Designing a minibinder against a DUF4878 domain-containing protein

The chemical problem at this site was to satisfy several kinds of surface at once. The target, a DUF4878 domain-containing protein from Bacillales, presented a strand edge with backbone groups available for hydrogen bonding, a helix bearing polar and charged side chains, and nonpolar patches on nearby loops.

The target sequence was: MNKSCVLLLLFLTIFLTGCSEDDNKAWEPYSPLNTSSLMKQYALEDNYAQFQSLVQEGYDEDSINEMYETVRSTATSSAEINSFTLVTFDNGKTLLVHLMPVTSEKGEVLIQDVIEIPIEMASYIKEELNKKYEK

The starting design, a minibinder of 81 residues, was: MIIAKSDDEIFKIKIKVYESKKSVVYQAIVQKKNGTAFAIVISIEKGDDSDEELLEKAIEKIKELIEKNHNVKIKRVIIVQ

Structure prediction before any mutation:
């Protein structure tokens, strides 16, 4: 085994062990990007238990399984990931806020674009989510 | 760091590498010359490939996804260590 392979594996092992606070956050769901990446990977690997750990407590098993099967039926090995928030003001207008995928060197999540979206589009998203939680 | 160039755009690519169960996962932060950024995440099964071969596959897939999603043709890829 050549030195390049050993060095890369050692770096990955050290990075993933998480024995210190700095190492503990390397591949953890502490950002939208990392959570989305882990979601994809756990579904690709058919790892329901780890996928379930990404979902907020309090959801029933049927809801979690529906999320899991949606990702498994959709995901491929390659994805582009973008981070957004939807901001709806009390006048009914909604902004789609395009965020940087990683924090700045100061730890800031900065904005890269702001787009006002039609209320119909915002309402579609809200209606689809409400259908899943109808009880 | 990797630099991918098209006619009118430069993509600066920084990759973090994670090992998963049977795969190596490449999380690439891609930044355009105007500062806007997105992420590309590639999972490649390890199989019998060397680390260099896996990285080459990941870079090719990153290039393909940039070309597809951002409607560009990448003409040059430069690896800057």
């Amino acid at each position: 085994m050549n030195k390049s392979c050993v060095l890369l594996l050692l770096f990955l092992t050290i990075f993933l062990t998480g024995c210190s606070e700095d190492d503990n956050k390397a591949w953890e769901p502490y950002s939208p990007l990392n959570t989305s990446s882990l979601m994809k990977q756990y579904a690709l690997e058919d790892n329901y238990a780890q996928f379930q750990s990404l979902v907020q407590e309090g959801y029933d098993e049927d809801s979690i399984n529906e999320m899991y099967e949606t990702v498994r039926s959709t995901a491929t090995s390659s994805a582009e990931i973008n981070s957004f928030t939807l901001v709806t003001f009390d006048n009914g207008k909604t902004l789609l806020v395009h965020l940087m995928p990683v924090t700045s060197e100061k730890g800031e999540v900065l904005i890269q674009d702001v787009i006002e979206i039609p209320i119909e589009m915002a309402s579609y998203i809200k209606e689809e989510l409400n259908k899943k939680y109808e009880k | 760091m990797i630099i991918a160039k098209s006619d009118d755009e430069i993509f600066k690519i920084k990759i973090k590498v994670y090992e998963s169960k049977k795969s190596v996962v490449y999380q690439a932060i891609v930044q355009k010359k105007n500062g806007t950024a997105f992420a590309i995440v590639i999972s490649i099964e390890k199989g019998d490939d060397s680390d260099e071969e896996l990285l080459e596959k990941a870079i090719e897939k990153i290039k393909e996804l940039i070309e597809k999603n951002h409607n560009v043709k990448i003409k040059r890829v430069i690896i800057v260590q």

All structures and outcomes here were predicted by computation, and none was checked by experiment.

In the starting model, the binder's fourth strand paired with the backbone of target Ser77, Ala79 and Ile81. Its third strand lay against the target helix, and its own helix reached target Glu80. At each step, a script made several mutations in the best design so far.

1. With Ser20→Gln + Ile29→Leu + Val41→Leu, predicted binding was far weaker. The variant could not be placed reliably, so its contacts were unknown. Previously, loop residue Ser20 had hydrogen-bonded to target Glu45, Ile29 had rested against target Pro101 and Val102, and Val41 against target Ser37 and Ile81. Both leucines replaced beta-branched residues, which suit strands, and may have disturbed the fit of the sheet.

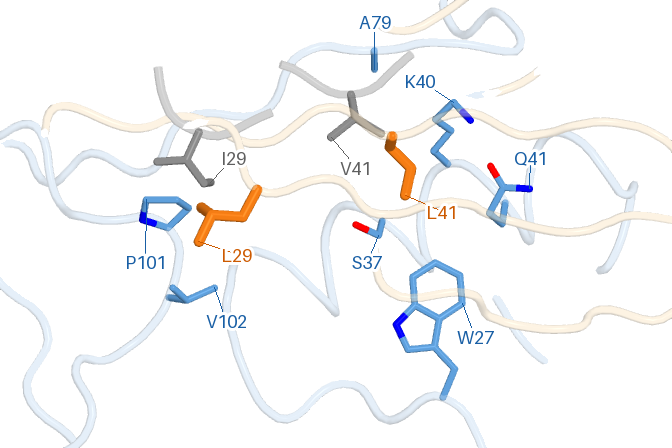
Val41→Leu and Ile29→Leu are shown with old side chains gray, new ones orange, and target residues, including Ser37, Lys40, Pro101 and Val102, blue. Here and below, any dashes link polar atoms that lie close in one sampled model; the text follows the consensus of the predictions, so the two can differ.

2. Val17→Leu + Leu65→Phe was predicted to diminish binding. On the second strand, Leu17 only grazed target Trp27. On the binder helix, Phe65 kept the contacts with target Ala79 and Glu80 and added Ser78, but binder Ile40 and Asn69 lost their hold on Glu80. The larger ring may have displaced its neighbours.

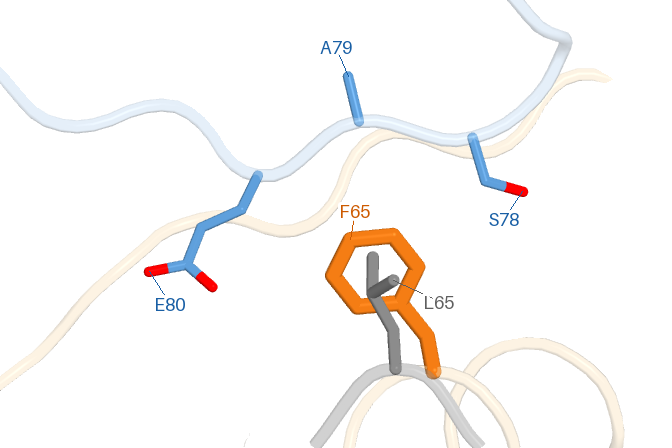
Leu65→Phe is shown beside target Ser78, Ala79 and Glu80.

3. After Glu19→Gln + Gln27→His, the modelled interface improved, and both mutations were carried forward. On the third strand, Gln27 had touched target Leu33 and hydrogen-bonded to Asn34 and Ser37, whereas histidine both bonded to and leaned against Ser37. Gln19, on the second strand, merely brushed target Trp27. These contacts did not clearly explain the gain.

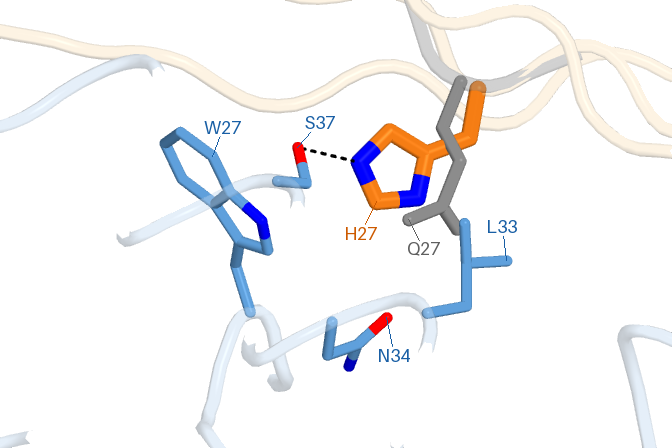
Gln27→His is shown among target Trp27, Leu33, Asn34 and Ser37.

4. His27→Trp + His70→Asn was predicted to be strongly deleterious, and no dependable complex emerged. His27 had hydrogen-bonded to target Ser37, and His70, on the binder helix, to target Glu80. Tryptophan may have been too bulky, or asparagine too short to reach the carboxylate, but the two effects could not be separated.

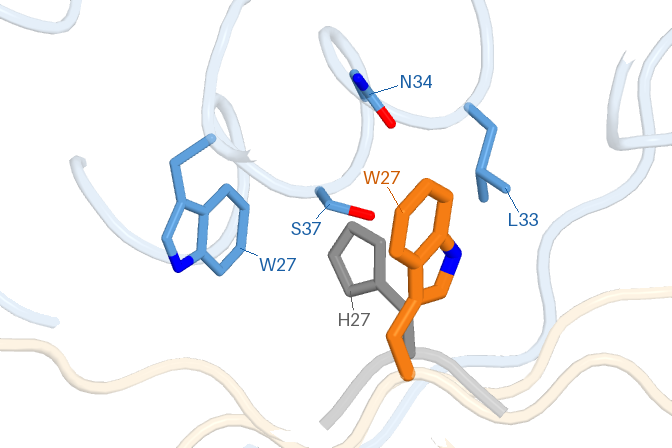
His27→Trp appears with target Trp27, Leu33, Asn34 and Ser37.

5. Lys21→Pro + Ser23→His + Ala37→Leu was predicted to boost binding, giving a new best design so far. On the third strand, Ser23 had scarcely reached target Gln41 and Glu45, while histidine lay against both and hydrogen-bonded to them. Binder Lys22 also engaged Glu45, although loop position 21 remained marginal. On the fourth strand, Leu37 kept target Met100 and Gln112 but lost Pro101. Histidine's longer polar reach was a plausible source of the gain, though it was not isolated.

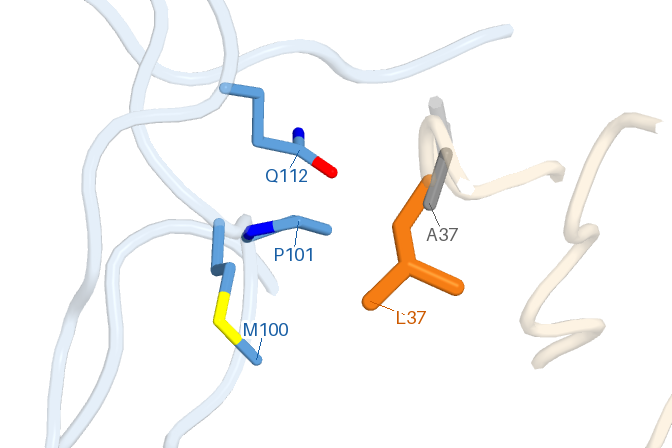
Ala37→Leu is drawn with target Met100, Pro101 and Gln112.

6. Lys5→Glu + Leu37→Glu + Leu65→Asn was predicted to be roughly neutral and was not kept. Position 5, on the first strand, made no lasting target contact. Glu37 retained target Met100 and the backbone bond to Gln112, and added Pro101. Asn65 exchanged contact with target Ala79 and Glu80 for a hydrogen bond to Ser78, while binder His27 lost target Trp27. Gains and losses may have cancelled.

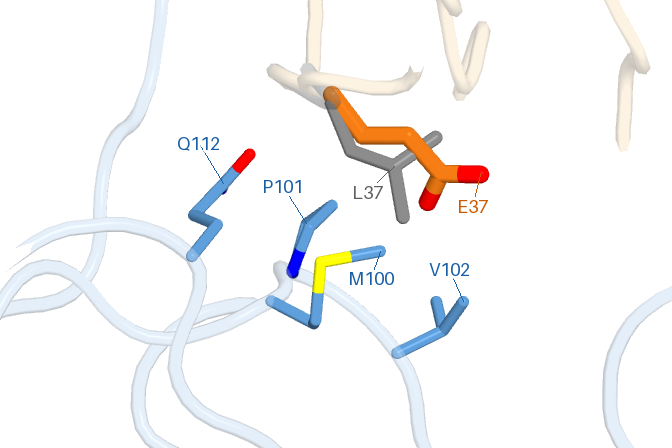
Leu37→Glu is shown near target Met100, Pro101 and Gln112, with the old binder overlaid on the new pose.

7. The variant Pro21→Asn + His27→Met + Ala39→Tyr was predicted to bind much worse. Asn21 gained a backbone hydrogen bond to target Glu45, but Met27 touched only target Leu33, giving up histidine's hydrogen bonds to target Trp27 and Ser37. On the fourth strand, Tyr39 reached the same partners as alanine despite its size. Lost polar contacts and added bulk may both have contributed.

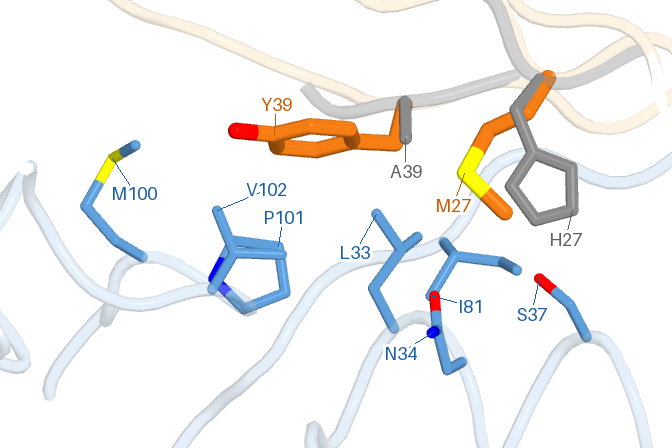
Ala39→Tyr and His27→Met appear near target Leu33, Ser37, Ile81 and Pro101, with the old binder overlaid on the new pose.

8. With Tyr18→Trp + Ile40→His, the modelled interface deteriorated. Trp18, on the second strand, still met target Ala26 and Trp27, and His40, on the fourth, still met target Glu80. However, binder Phe38 and Ile42 lost target Glu80 and Ser78 respectively, and His27 lost its hydrogen bond to target Trp27. The new rings perhaps shifted the sheet.

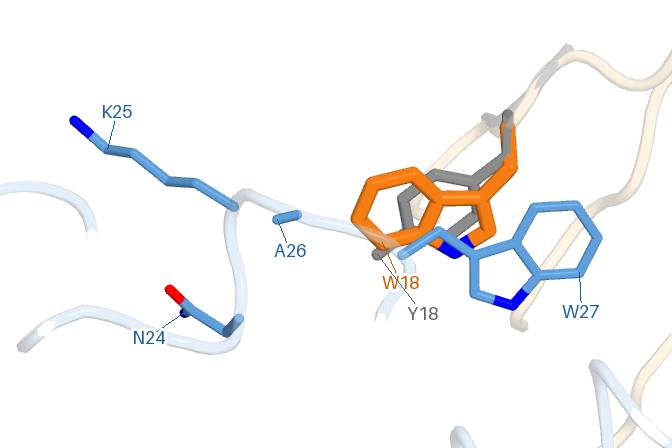
Tyr18→Trp is shown alongside target Asn24, Lys25, Ala26 and Trp27.

9. His27→Gln + Leu37→Lys + Val41→Ile gave weaker predicted binding. Gln27 touched target Leu33 but lacked histidine's hydrogen bonds to target Trp27 and Ser37. Lys37 added target Pro101, while Ile41 kept the strand pairing but lost valine's contact with target Lys40. A looser hold on the target helix was one possible cause.

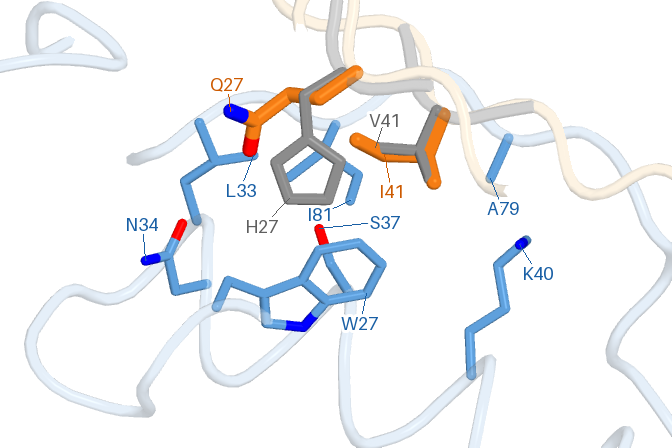
Val41→Ile and His27→Gln are drawn with target Trp27, Leu33, Ser37, Lys40 and Ile81.

10. His23→Lys + Thr36→Leu + Asn69→His was predicted to diminish binding greatly, leaving the binder's placement uncertain. Thr36, on the fourth strand, had only skimmed target His98 and Gln112. In contrast, His23 had hydrogen-bonded to target Gln41 and Glu45, and Asn69, on the binder helix, to target Glu80. Disturbing those bonds probably mattered, and offering Glu45 a positive charge did not rescue the combination.

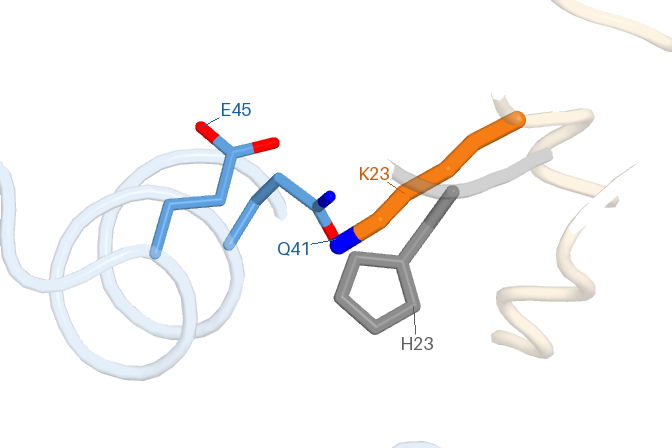
His23→Lys is shown beside target Gln41 and Glu45.

11. For Lys22→Tyr + Val41→Gln + Ser43→Trp, predicted binding was much weaker, with no trustworthy arrangement to inspect. Loop residue Lys22 had held target Glu45, and Val41 had nestled among target Ser37, Lys40 and Ile81. Ser43, on the fourth strand, had paired with target Ser77 and hydrogen-bonded to Lys40 and Gln41. Tryptophan may have been too large for that polar niche.

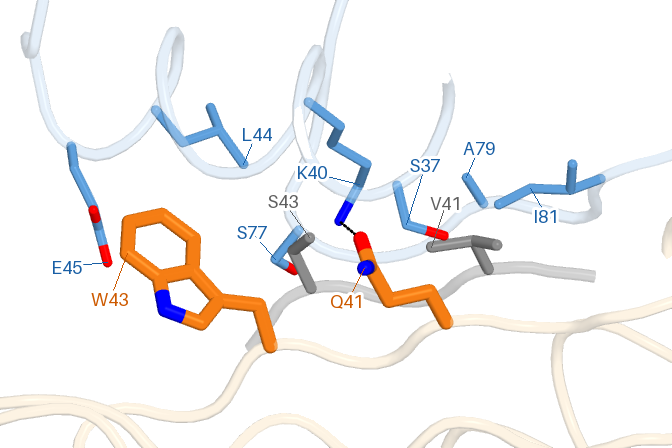
Val41→Gln and Ser43→Trp appear with target Ser37, Lys40, Leu44, Ser77 and Ile81.

12. Leu37→Gln + Val41→Leu was predicted to be deleterious. Gln37 kept the earlier contacts and added target Pro101, and Leu41 retained all of valine's partners. The visible loss lay elsewhere, as binder His27 no longer sat closely against target Ser37. Leucine at 41 might have nudged it away, but the contacts explained little.

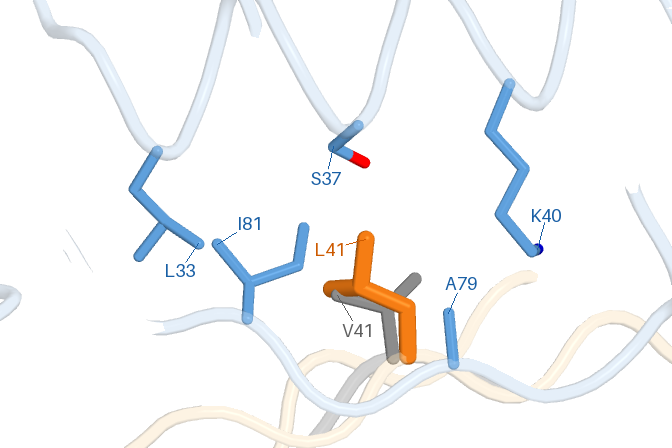
Val41→Leu is shown among target Leu33, Ser37, Lys40, Ala79 and Ile81.

13. After Pro21→Lys + Lys22→Asp + Val41→Pro, the modelled interface deteriorated sharply. Lys21 gained a backbone bond to target Glu45, but Asp22 put a negative charge near that same carboxylate, and binder His23 lost part of its grip on it. Pro41 touched more of the target and kept a backbone bond to Ala79, yet proline lacks an amide hydrogen and suits strands poorly. Repulsion and backbone strain were both plausible causes.

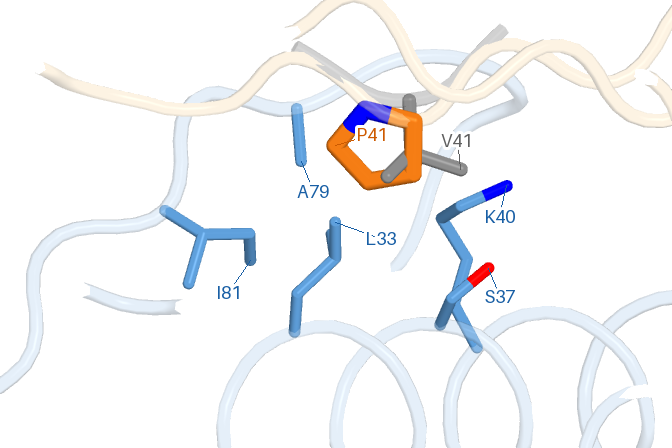
Val41→Pro is shown near target Ser37, Lys40, Ala79 and Ile81, with the old binder overlaid on the new pose.

14. The design carrying Val25→Gln + Leu65→Lys + Asn69→Arg was predicted to bind far worse and had no reliable docked position. On the third strand, Val25 had lain against target Trp27 and Gln41. Leu65 had covered target Ala79 and Glu80, and Asn69 had bonded to Glu80. Long, flexible polar side chains may have been poor substitutes for these compact ones, even with charges complementary to Glu80.

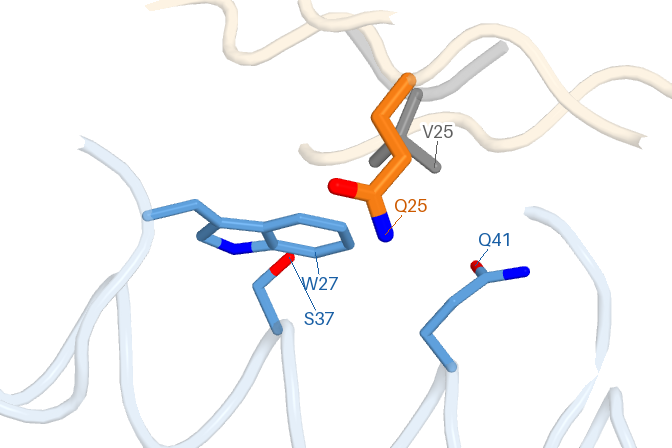
Val25→Gln appears with target Trp27, Ser37 and Gln41, with the variant overlaid on the earlier design's pose.

15. Leu37→Val + Ile40→Ala + Val41→Leu weakened predicted binding. Val37 added target Pro101 and Leu41 added target Leu33, but Ala40 hardly reached target Glu80, which isoleucine had covered. Binder His27 also lost its hydrogen bond to target Trp27. Leucine at 41 had again accompanied a setback, suggesting a poor fit, although it was never tried alone.

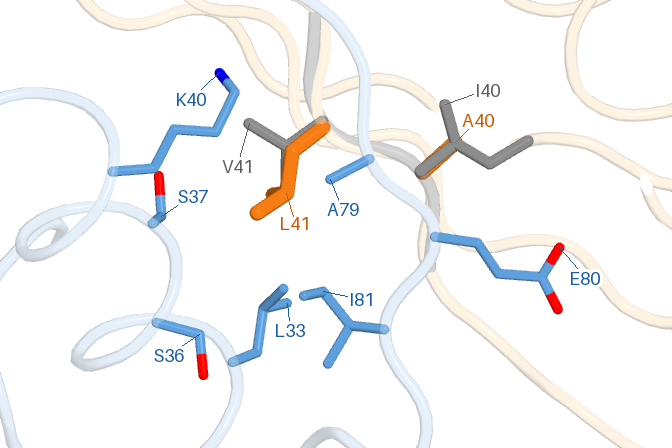
Val41→Leu and Ile40→Ala are drawn near target Leu33, Lys40, Ala79 and Glu80, with the old binder overlaid on the new pose.

16. Val25→Ala + Ile29→Glu + Leu37→Tyr was predicted to diminish binding. Tyr37 spread across target Met100, Pro101 and Val102. On the third strand, however, Ala25 lost target Gln41, and Glu29 made only glancing contact with target Leu33 and Val102, where isoleucine had rested on Val102. Shrinking one nonpolar side chain and charging another may have outweighed the ring's wider coverage.

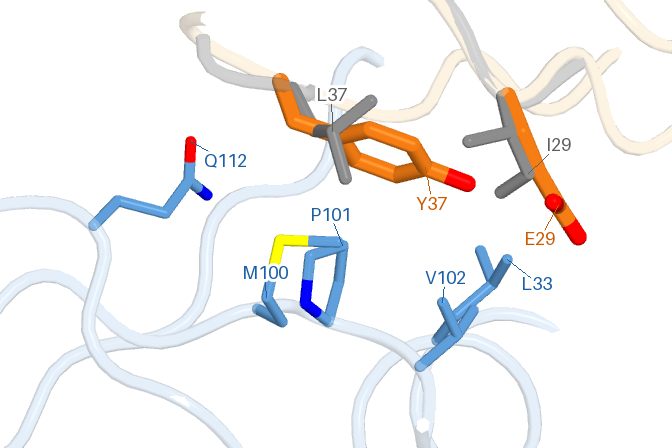
Leu37→Tyr and Ile29→Glu appear near target Leu33, Met100, Pro101 and Val102, with the old binder overlaid on the new pose.

17. With His27→Gln + Val41→Asp + Ile42→Val, predicted binding was stronger, and all three mutations were kept. Asp41 preserved valine's contacts and strand pairing while adding a hydrogen bond to target Ser37, plus a salt bridge and a backbone hydrogen bond to target Lys40. Gln27 left target Trp27 and Ser37 to touch Leu33 and bond to Asn34, and Val42, like isoleucine, met target Ser78. Aspartate plausibly complemented the helix and took over Ser37, whose hydrogen bond from position 27 had also been lost in step 9. No variant isolated its effect.

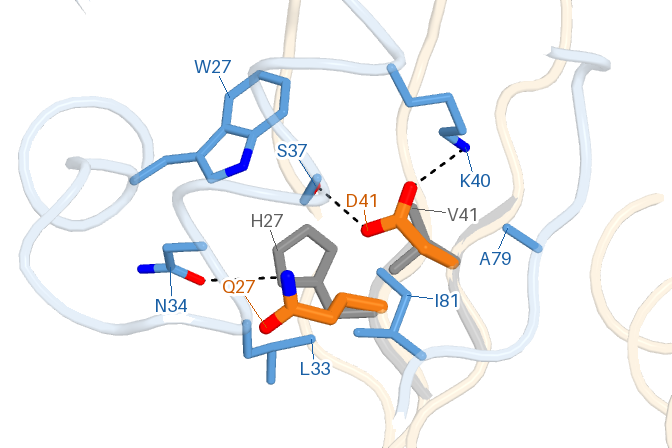
Val41→Asp and His27→Gln are shown near target Leu33, Asn34, Ser37 and Lys40, with the old binder overlaid on the new pose.

18. His23→Phe + Phe38→Trp + Ile79→Met was predicted to be highly deleterious. Phe23 still lay against target Gln41 and Glu45 but made none of histidine's hydrogen bonds, and binder Lys22 lost some contact with Glu45. On the fourth strand, Trp38 gained a hydrogen bond to target Glu80, while position 79, on the fifth, stayed out of the interface. This suggested that position 23 needed the polar atoms of its ring as well as the shape.

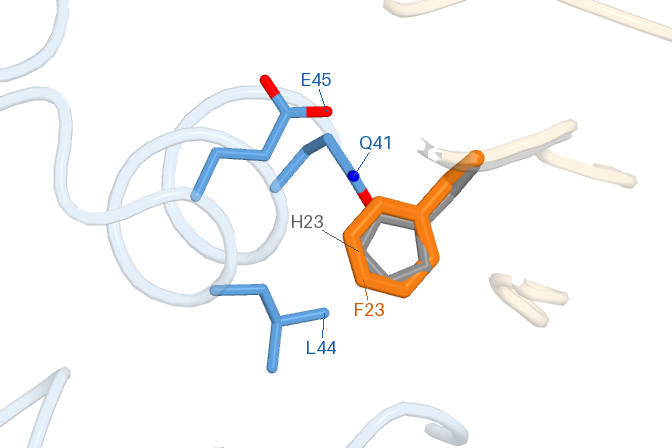
His23→Phe is drawn with target Gln41, Leu44 and Glu45.

The best design overall came from step 17 and was predicted to bind far better than the start. It carried Glu19→Gln + Lys21→Pro + Ser23→His + Ala37→Leu + Val41→Asp + Ile42→Val, with position 27 back at glutamine.

Its sequence was: MIIAKSDDEIFKIKIKVYQSPKHVVYQAIVQKKNGTLFAIDVSIEKGDDSDEELLEKAIEKIKELIEKNHNVKIKRVIIVQ

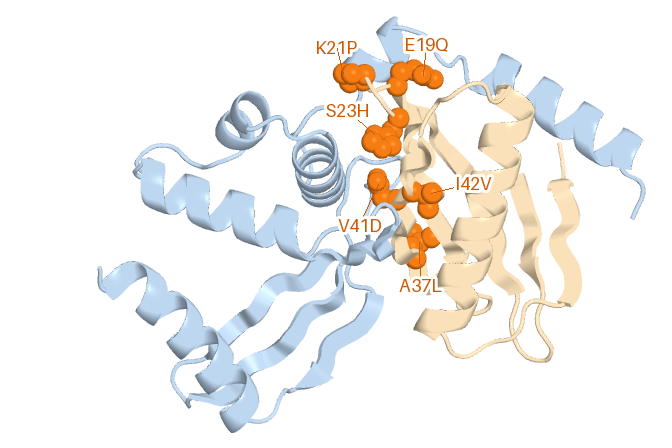
The whole final complex is shown with the target pale blue, the binder pale orange, and side chains that differ from the start as orange spheres.

Because mutations always came in groups, the preferences at single positions remained inferences. The predictions favored a binder strand paired to the target's edge through positions 39, 41 and 43, with small side chains at 39 and 43 and an aspartate at 41 facing target Ser37 and Lys40. Along the target helix they favored matched polar groups: histidine at 23 for target Gln41 and Glu45, lysine beside it at 22, and at 27 either histidine or, in company with Asp41, glutamine.

Around that core, the favored designs kept nonpolar Val25 and Ile29 against target Trp27 and Val102, and surrounded target Glu80 with binder Phe38, Ile40 and Leu65 and the hydrogen-bond donors Asn69 and His70. Position 37 kept its backbone bond to target Gln112 with every side chain tried. The predictions disfavored combinations that put bulky aromatics at 27, 39 or 43, larger nonpolar residues, glutamine or proline at 41, or an acid at 22 or 29, and those that gave up the hydrogen bonds of His23.